# Substitutions in a minibinder against a BPSL0067 family protein

The target is a BPSL0067 family protein from Oxalobacteraceae.

Target sequence: MEYRYHGDMNQLQGHDPVGTGECVALVQAYAKAPRTVYWRPGKHVIDTSYIAPGTAIATFSSPAASFQPTHGNHAALFMYAGPKDPISHQAKYIVVMDQWKGRRVRSRRIDYYSPEAAKAKRILDSDNAAAFYVIR

Starting binder sequence: NEEEVEEAENADMMKRFKFVQDFEKRLGKFIEKNGAGDVAKIQKMEKDFEKEFMKIDKENEKKKAERRAALQ

A model of the two together, with the target as the first chain:
Amino acid sequence: MEYRYHGDMNQLQGHDPVGTGECVALVQAYAKAPRTVYWRPGKHVIDTSYIAPGTAIATFSSPAASFQPTHGNHAALFMYAGPKDPISHQAKYIVVMDQWKGRRVRSRRIDYYSPEAAKAKRILDSDNAAAFYVIR
Amino acid sequence: NEEEVEEAENADMMKRFKFVQDFEKRLGKFIEKNGAGDVAKIQKMEKDFEKEFMKIDKENEKKKAERRAALQ
């Protein structure tokens, strides 16, 4: 089962933070995602040909773990993916609607980083398109 | 300044999102009217969308680079 906001995403841009102001509160409020203990990784976002706008996505610490609210982890509403790389067929970036403490609801581009580049540049999972999965 | 650049980038992202929504609506209407059985036609619609999406993406990347260079 996937969780999706069916309303107008354009009206979320610039909205005051909802709930606790943490990233998870946005997807729980709008996509009706359950408590994070029930979240499991679904489709890998940059490898998936189509993800409906408003779909709740998140990073996960390990394949079997629930979502962890530790630094580097994130949850957001998917908006769209950038062009696919012609060789890997993976999206070069994604655009999401998200929030976090001290930052209102706003669209954000998240670029793809290879594992090697992410390690070298100290890119957190929350800042790497490769780290996101559809929440199931 | 940096805030103005970030706002322009956000406006471009929201405009791109509208382009995606418009395609979804057009594809949805086609499927509602004709069904999902004409795989070749649906694939052509998706391919045409991807071509236009890539063209707009290249234009936006150029604008982004120009705006960021102007901050230097």

All structures and outcomes described here are computed predictions, and none rests on a binding measurement.

## Design 1: Met13→Glu

Met13, in the binder's first helix, lies against target Val95, Ser107, Arg108 and Arg109, and its backbone hydrogen-bonds to target Tyr80. With glutamate here, the modelled interaction gets weaker, so the starting sequence remains the working design.

Glu13 keeps the backbone bond and adds hydrogen bonds to target Ser107 and the Arg109 backbone, but stops packing against both arginines. The added bonds probably do not repay the cost of placing a charge beside hydrophobic Val95.

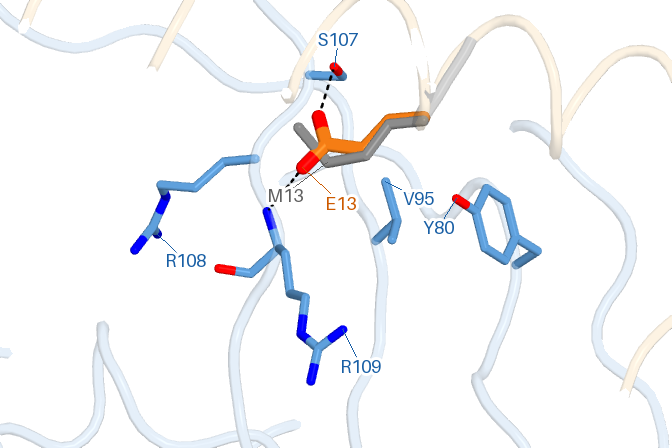
Met13→Glu beside target Tyr80, Val95 and Ser107 to Arg109, with the old side chain gray, the new one orange and target residues blue. Each close-up shows one of several predicted models, with close polar atoms joined by dashes; some don't hold up in repeat predictions, and the text doesn't count them.

## Design 2: Asn10→Thr

Binder Asn10, also in the first helix, hydrogen-bonds to target Gln13 and Ser107. The threonine variant is predicted to bind worse and is dropped.

Thr10 only grazes those partners, and binder Met14 and Glu24 lose packing against target Met97 and Tyr50, respectively. The branched side chain may hold its hydroxyl poorly for hydrogen bonding.

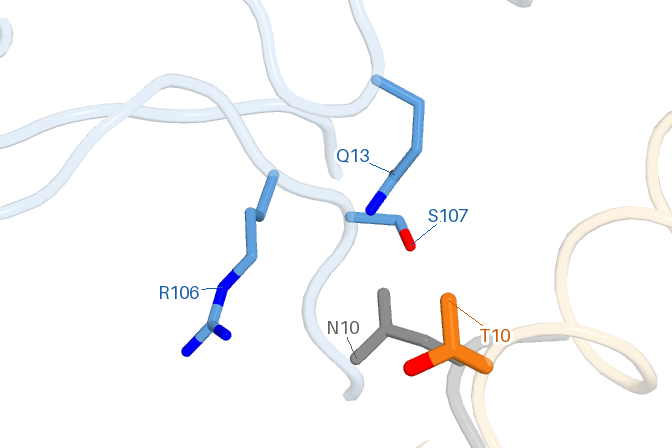
Asn10→Thr with target Gln13, Arg106 and Ser107.

## Design 3: Arg16→Gln + Phe53→Thr + Glu61→Phe

Binder Arg16 rests on target Tyr80 and hydrogen-bonds to Tyr93. In the binder's second helix, Phe53 covers target Tyr80, Gly82 and Pro83, and Glu61 forms a salt bridge with target Arg109. The prediction is essentially unchanged, and the working design stays.

Gln16 reproduces the arginine's contacts, whereas Thr53 and Phe61 make no lasting ones. The lost contacts may be dispensable, although opposing effects could be cancelling.

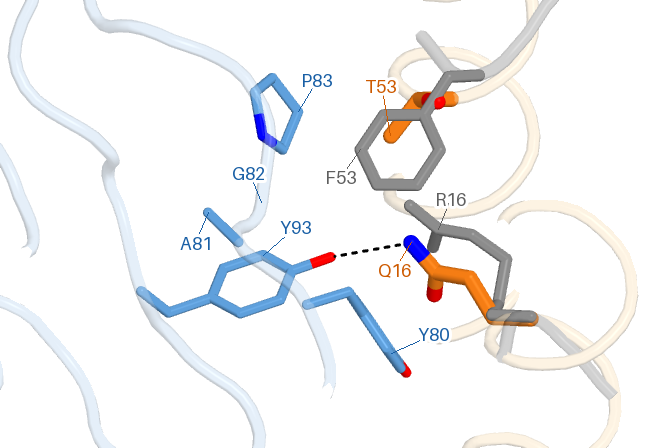
Arg16→Gln + Phe53→Thr with target Tyr80, Gly82, Pro83 and Tyr93.

## Design 4: Glu6→Leu + Asn10→Tyr + Asp57→Gln

Binder Glu6 brushes target Arg106, Asn10 bonds to target Gln13 and Ser107, and Asp57 touches target Pro83 while hydrogen-bonding to Tyr93. The combination is far inferior by the score and is discarded.

The binder can no longer be placed reliably, so its new contacts are unknown. Tyrosine may be too large for the polar site at position 10, but no single substitution can be blamed.

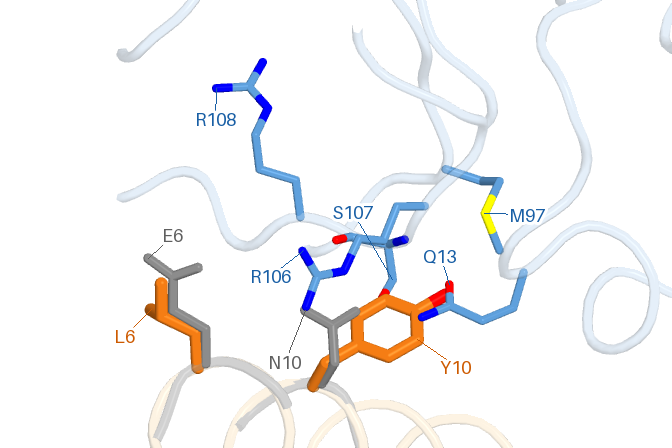
Glu6→Leu + Asn10→Tyr, overlaid on the earlier pose, near target Gln13, Arg106 and Ser107.

## Design 5: Asn10→Ser + Met14→Ser + Asp57→Ile

Binder Met14 nestles against the target's Asn10, Gln13, Met79 and Met97, while binder Asn10 and Asp57 supply the hydrogen bonds just described. The modelled interaction becomes much weaker, and none of the substitutions is kept.

No dependable binding geometry emerges. Serine probably cannot fill the space between Met14 and the target methionines, though the other two changes may contribute.

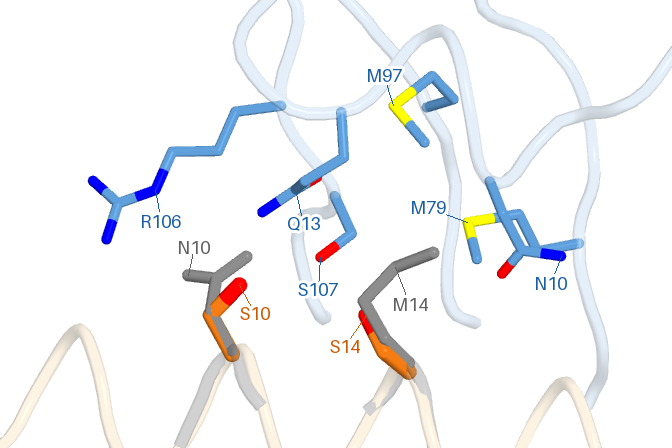
Asn10→Ser + Met14→Ser, overlaid on the earlier pose, near target Asn10, Gln13, Met79 and Met97.

## Design 6: Arg16→Leu + Phe17→Lys + Phe53→Tyr

Binder Phe17 sits on a hydrophobic patch formed by target Met9, Pro53, Met79 and Tyr80. Binder Arg16 and Phe53 also touch Tyr80. This design is predicted to bind far worse and is set aside.

The complex is too uncertain for contacts to be assigned. A charged lysine on the hydrophobic patch is a plausible cause, but its effect is not isolated here.

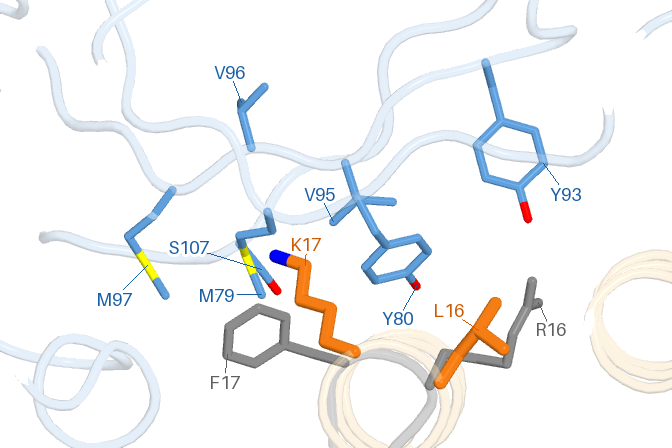
Arg16→Leu + Phe17→Lys, overlaid on the earlier pose, near target Met79, Tyr80 and Tyr93.

## Design 7: Phe17→Asn

Only binder Phe17, the ring against target Met9, Pro53, Met79 and Tyr80, changes here. By the score, the result is far inferior to the working design, which is retained.

Again the binder finds no well-defined position. One substitution is enough to cause this, suggesting that Phe17 is an anchor whose nonpolar surface a small amide cannot replace.

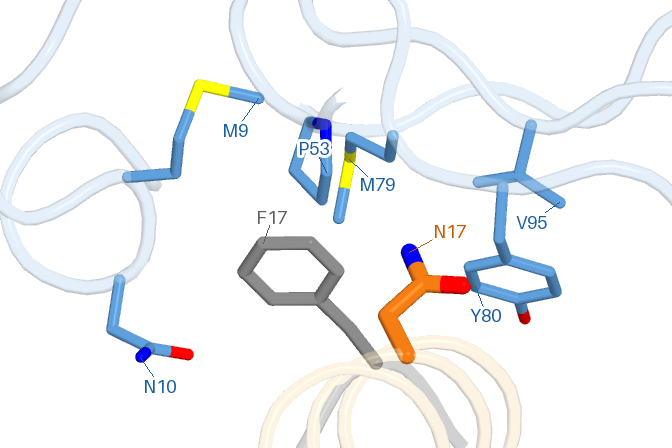
Phe17→Asn, overlaid on the earlier pose, near target Met9, Pro53, Met79 and Tyr80.

## Design 8: Asp57→Met

From the second helix, binder Asp57 touches target Pro83 and hydrogen-bonds to Tyr93. Methionine makes the modelled interaction weaker and is not adopted.

Met57 lies against target Tyr80, Pro83 and Tyr93, and binder Val20, Gln21 and Phe23 gain contacts with target Pro53, Asp8 and Tyr50, respectively. However, Tyr93 loses its hydrogen bonds to binder positions 57 and 16. Leaving its hydroxyl without these partners may cost more than the extra packing returns.

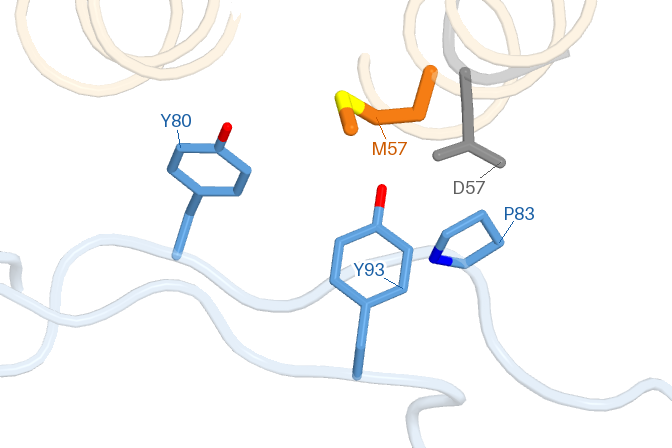
Asp57→Met with target Tyr80, Pro83 and Tyr93.

## Design 9: Phe53→Gln

Binder Phe53 covers target Tyr80 and the loop residues Gly82 and Pro83. The glutamine variant is predicted to bind better and becomes the working design.

Gln53 has no persistent target contact. The hydrogen bonds from binder Met13 to target Tyr80 and from binder Arg16 to target Tyr93 also disappear, as does the packing of binder Glu24 on target Tyr50. The contacts therefore do not explain the gain.

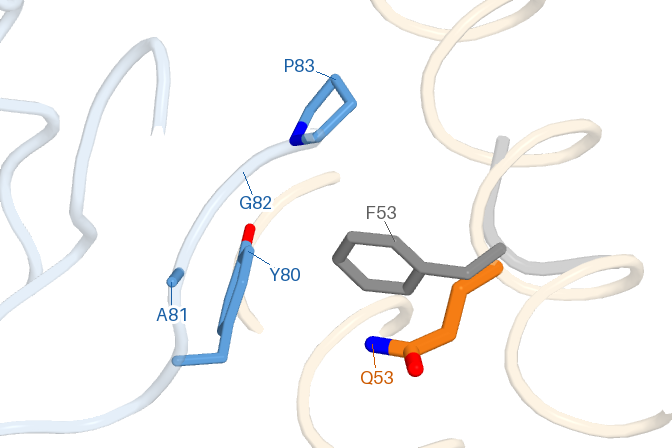
Phe53→Gln with target Tyr80, Ala81, Gly82 and Pro83.

## Design 10: Glu50→Asn

Binder Glu50, in the second helix, has no stable contact with the target. Its replacement by asparagine is inferior by the score and is not kept.

Asn50 does not engage the target either, although binder Asp57 regains a hydrogen bond to target Tyr93. Nothing in these contacts accounts for the decline.

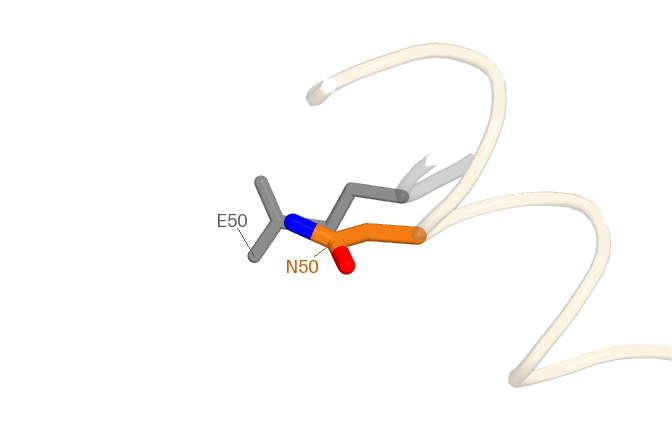
Glu50→Asn, with no target residue near enough to be drawn.

## Design 11: Asn10→Ser

In the working design, binder Asn10 hydrogen-bonds to target Ser107. With serine, the binder is expected to bind worse, so asparagine stays.

Ser10 bonds to target Gln13 and Ser107, including backbone links with the latter, and touches Arg106. Elsewhere, binder Gln21 loses its bond to target Asn10, and binder Asp57 leaves target Pro83. The shorter side chain may gain locally at the expense of the wider fit.

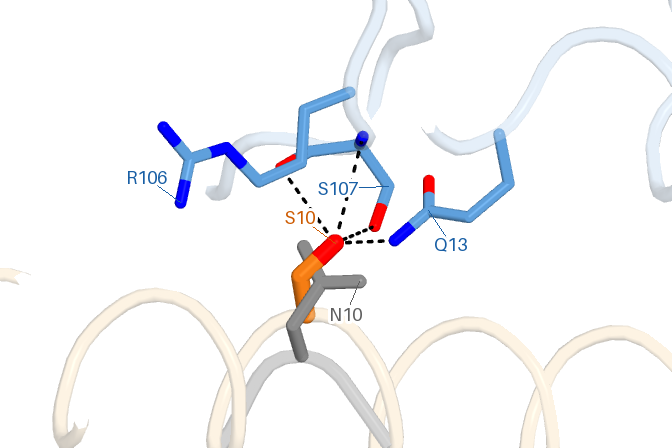
Asn10→Ser with target Gln13, Arg106 and Ser107.

## Design 12: Arg16→Glu

Binder Arg16 now only leans on target Tyr80. When its charge is reversed, the modelled interaction gets stronger, and Glu16 joins Gln53 in the working design.

Glu16 packs against and hydrogen-bonds to both target Tyr80 and Tyr93. The backbone bond from binder Met13 to Tyr80 returns, although binder Met14 loses contact with target Gln13 and Met97. A carboxylate is a good acceptor for tyrosine hydroxyls, which probably explains the gain. Negative charge may also suit a surface carrying target Lys92 and Arg109.

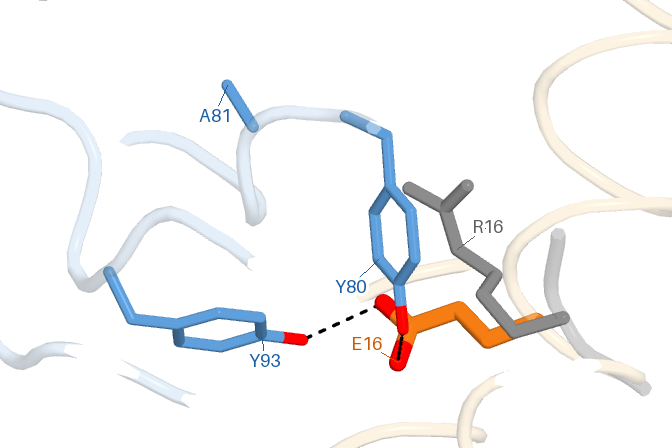
Arg16→Glu with target Tyr80, Ala81 and Tyr93.

## Design 13: Asp57→Ser

Binder Asp57 at this stage forms salt bridges with target Lys92 and Arg109 and touches Tyr93. Serine leaves predicted binding about the same, and aspartate is retained.

Ser57 contacts target Pro83 and Tyr93 and hydrogen-bonds to the latter. That bond may offset the lost salt bridges, a polar interaction that methionine does not offer in design 8.

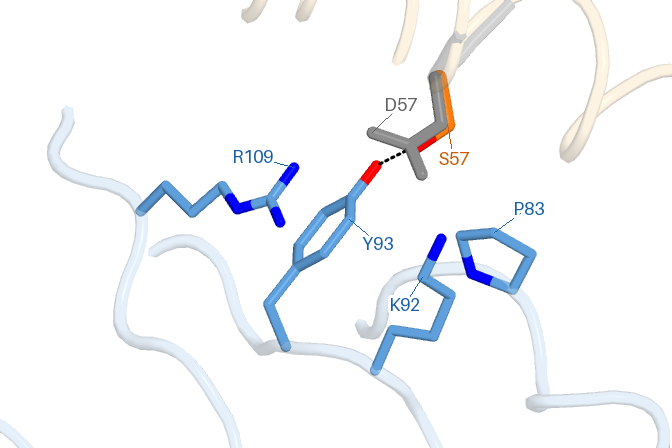
Asp57→Ser with target Pro83, Lys92, Tyr93 and Arg109.

## Design 14: Asn10→Ser

With Glu16 present, binder Asn10 touches target Gln13 and Arg106 and bonds to Ser107. This time serine is roughly level by the score, and the working design is unchanged.

Ser10 bonds to Gln13 and Ser107 and still touches Arg106. Binder Glu3 gains a salt bridge to target Arg104, and binder Met14 returns to Gln13. The contrast with design 11 suggests that serine's effect depends on the surrounding interface.

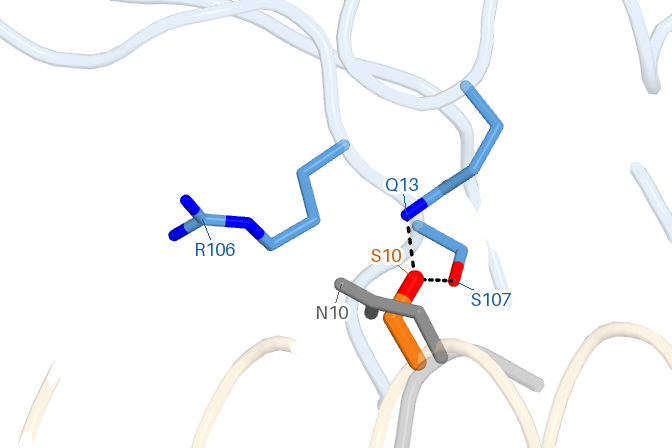
Asn10→Ser beside target Gln13, Arg106 and Ser107.

## Design 15: Met13→Tyr

Binder Met13 lies across target Val95, Ser107 and Arg108, with its backbone bonded to Tyr80. The modelled interaction holds about steady with tyrosine, which is not carried forward.

Tyr13 exchanges Arg108 for Arg109 and keeps the other contacts. Unlike glutamate, it offers a broad uncharged surface, which may be what this site mainly requires.

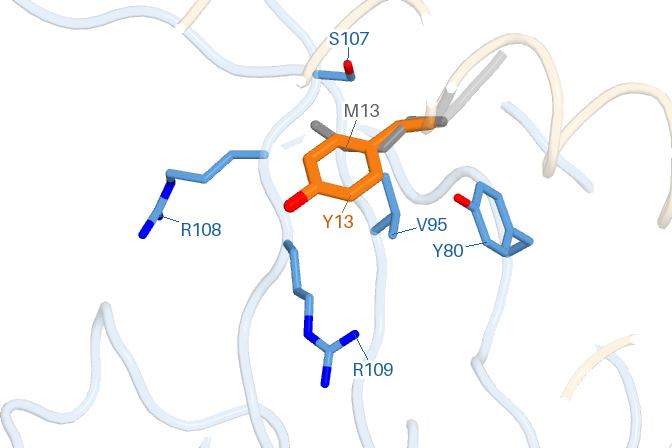
Met13→Tyr with target Tyr80, Val95 and Ser107 to Arg109.

## Design 16: Phe17→Glu

Binder Phe17 still occupies the patch of target Met9, Pro53, Met79 and Tyr80. Predicted binding is far worse with glutamate, and phenylalanine stays.

No trustworthy arrangement of the complex results. Burying a carboxylate on this nonpolar surface is probably costly, in line with the asparagine and lysine variants.

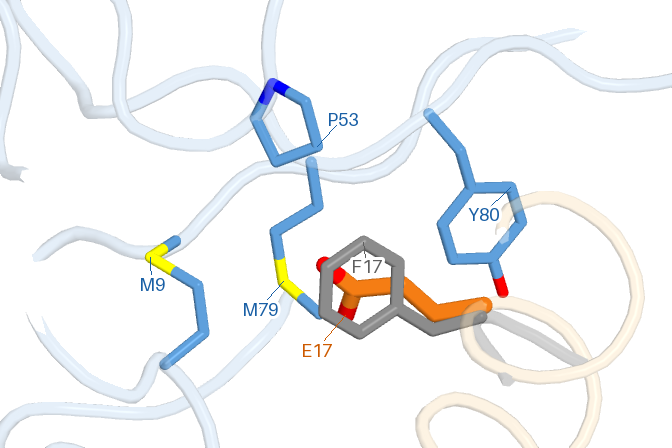
Phe17→Glu, overlaid on the earlier pose, near target Met9, Pro53, Met79 and Tyr80.

## Design 17: Glu6→Gln + Glu24→His + Glu50→Asn

Of these binder glutamates, Glu6 forms a salt bridge with target Arg106, Glu24 rests on target Tyr50, and Glu50 only skims target Pro83 and Lys84. The combination is superior by the score, and all three substitutions enter the working design.

Gln6 lies along Arg106 without the salt bridge, and His24 stays against Tyr50. Asn50 settles onto Pro83 and Lys84 and hydrogen-bonds to the Lys84 backbone. This loop contact may help, but Glu50→Asn alone is unfavorable in the earlier setting of design 10, so the credit belongs to the set.

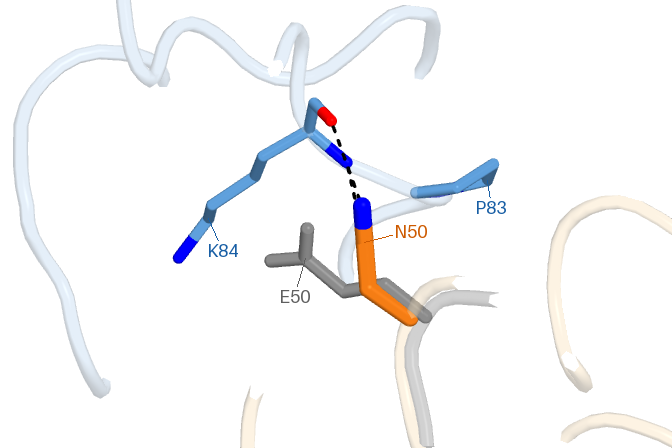
Glu50→Asn with target Pro83 and Lys84.

## Design 18: Glu61→Val

Binder Glu61 lies against target Arg109 and forms a salt bridge with it. Valine makes little difference to predicted binding and is not adopted.

Val61 scarcely reaches Arg109. The salt bridge seems to add little, perhaps because water competes for both charges, and this agrees with design 3.

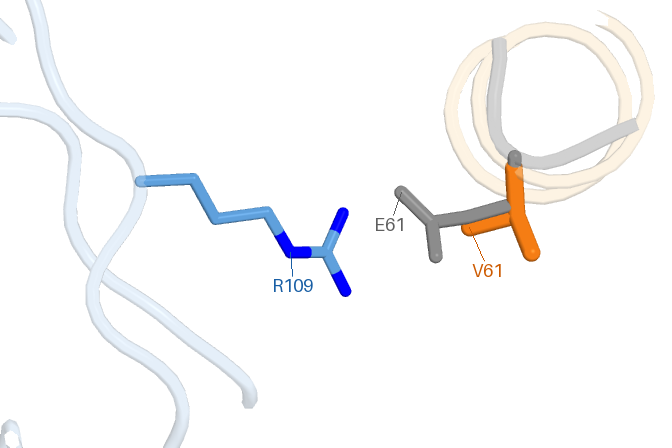
Glu61→Val with target Arg109.

## The resulting binder and what the target favors

Design 17 is the best overall and is predicted to bind far better than the starting binder, with a confidently modelled interface. It carries Glu6→Gln + Arg16→Glu + Glu24→His + Glu50→Asn + Phe53→Gln.

Final binder sequence: NEEEVQEAENADMMKEFKFVQDFHKRLGKFIEKNGAGDVAKIQKMEKDFNKEQMKIDKENEKKKAERRAALQ

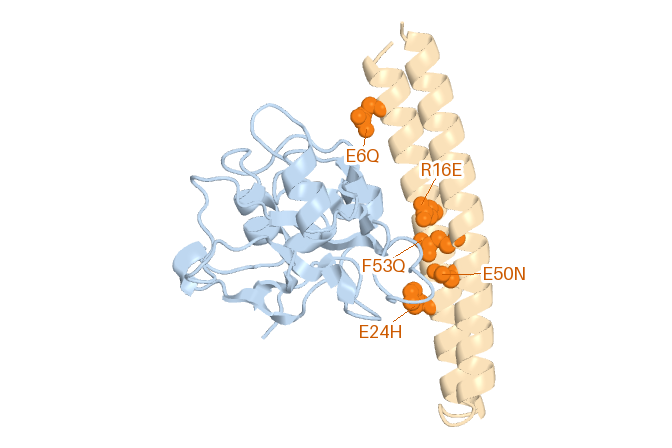
The final complex, with the target pale blue, the binder pale orange and side chains that differ from the start as orange spheres.

The predictions favor a hydrophobic center on the binder's first helix. Phe17, on target Met9, Pro53, Met79 and Tyr80, is the clearest requirement. Position 13 suits a large uncharged side chain, methionine or tyrosine, over target Val95. Binder Met14 and Val20 complete this surface, although neither is tested alone.

Around that center, polar side chains are preferred. Glutamate at binder position 16 bonds to target Tyr80 and Tyr93, and no tested residue improves on binder Asn10 near target Gln13 and Ser107. On the second helix, position 57 accepts aspartate or serine, and position 53 favors glutamine over phenylalanine. In the final model, Gln53 and Asn50 bond to the backbone of target Ala81 and Lys84, respectively. Binder Gln6, His24 and Asn50 are supported only as a group, and the salt bridge from position 61 appears optional.

The predictions argue most strongly against polar or charged residues at binder position 17. They also disfavor glutamate at 13, threonine at 10 and methionine at 57, where added packing comes at the expense of hydrogen bonds to target Tyr93.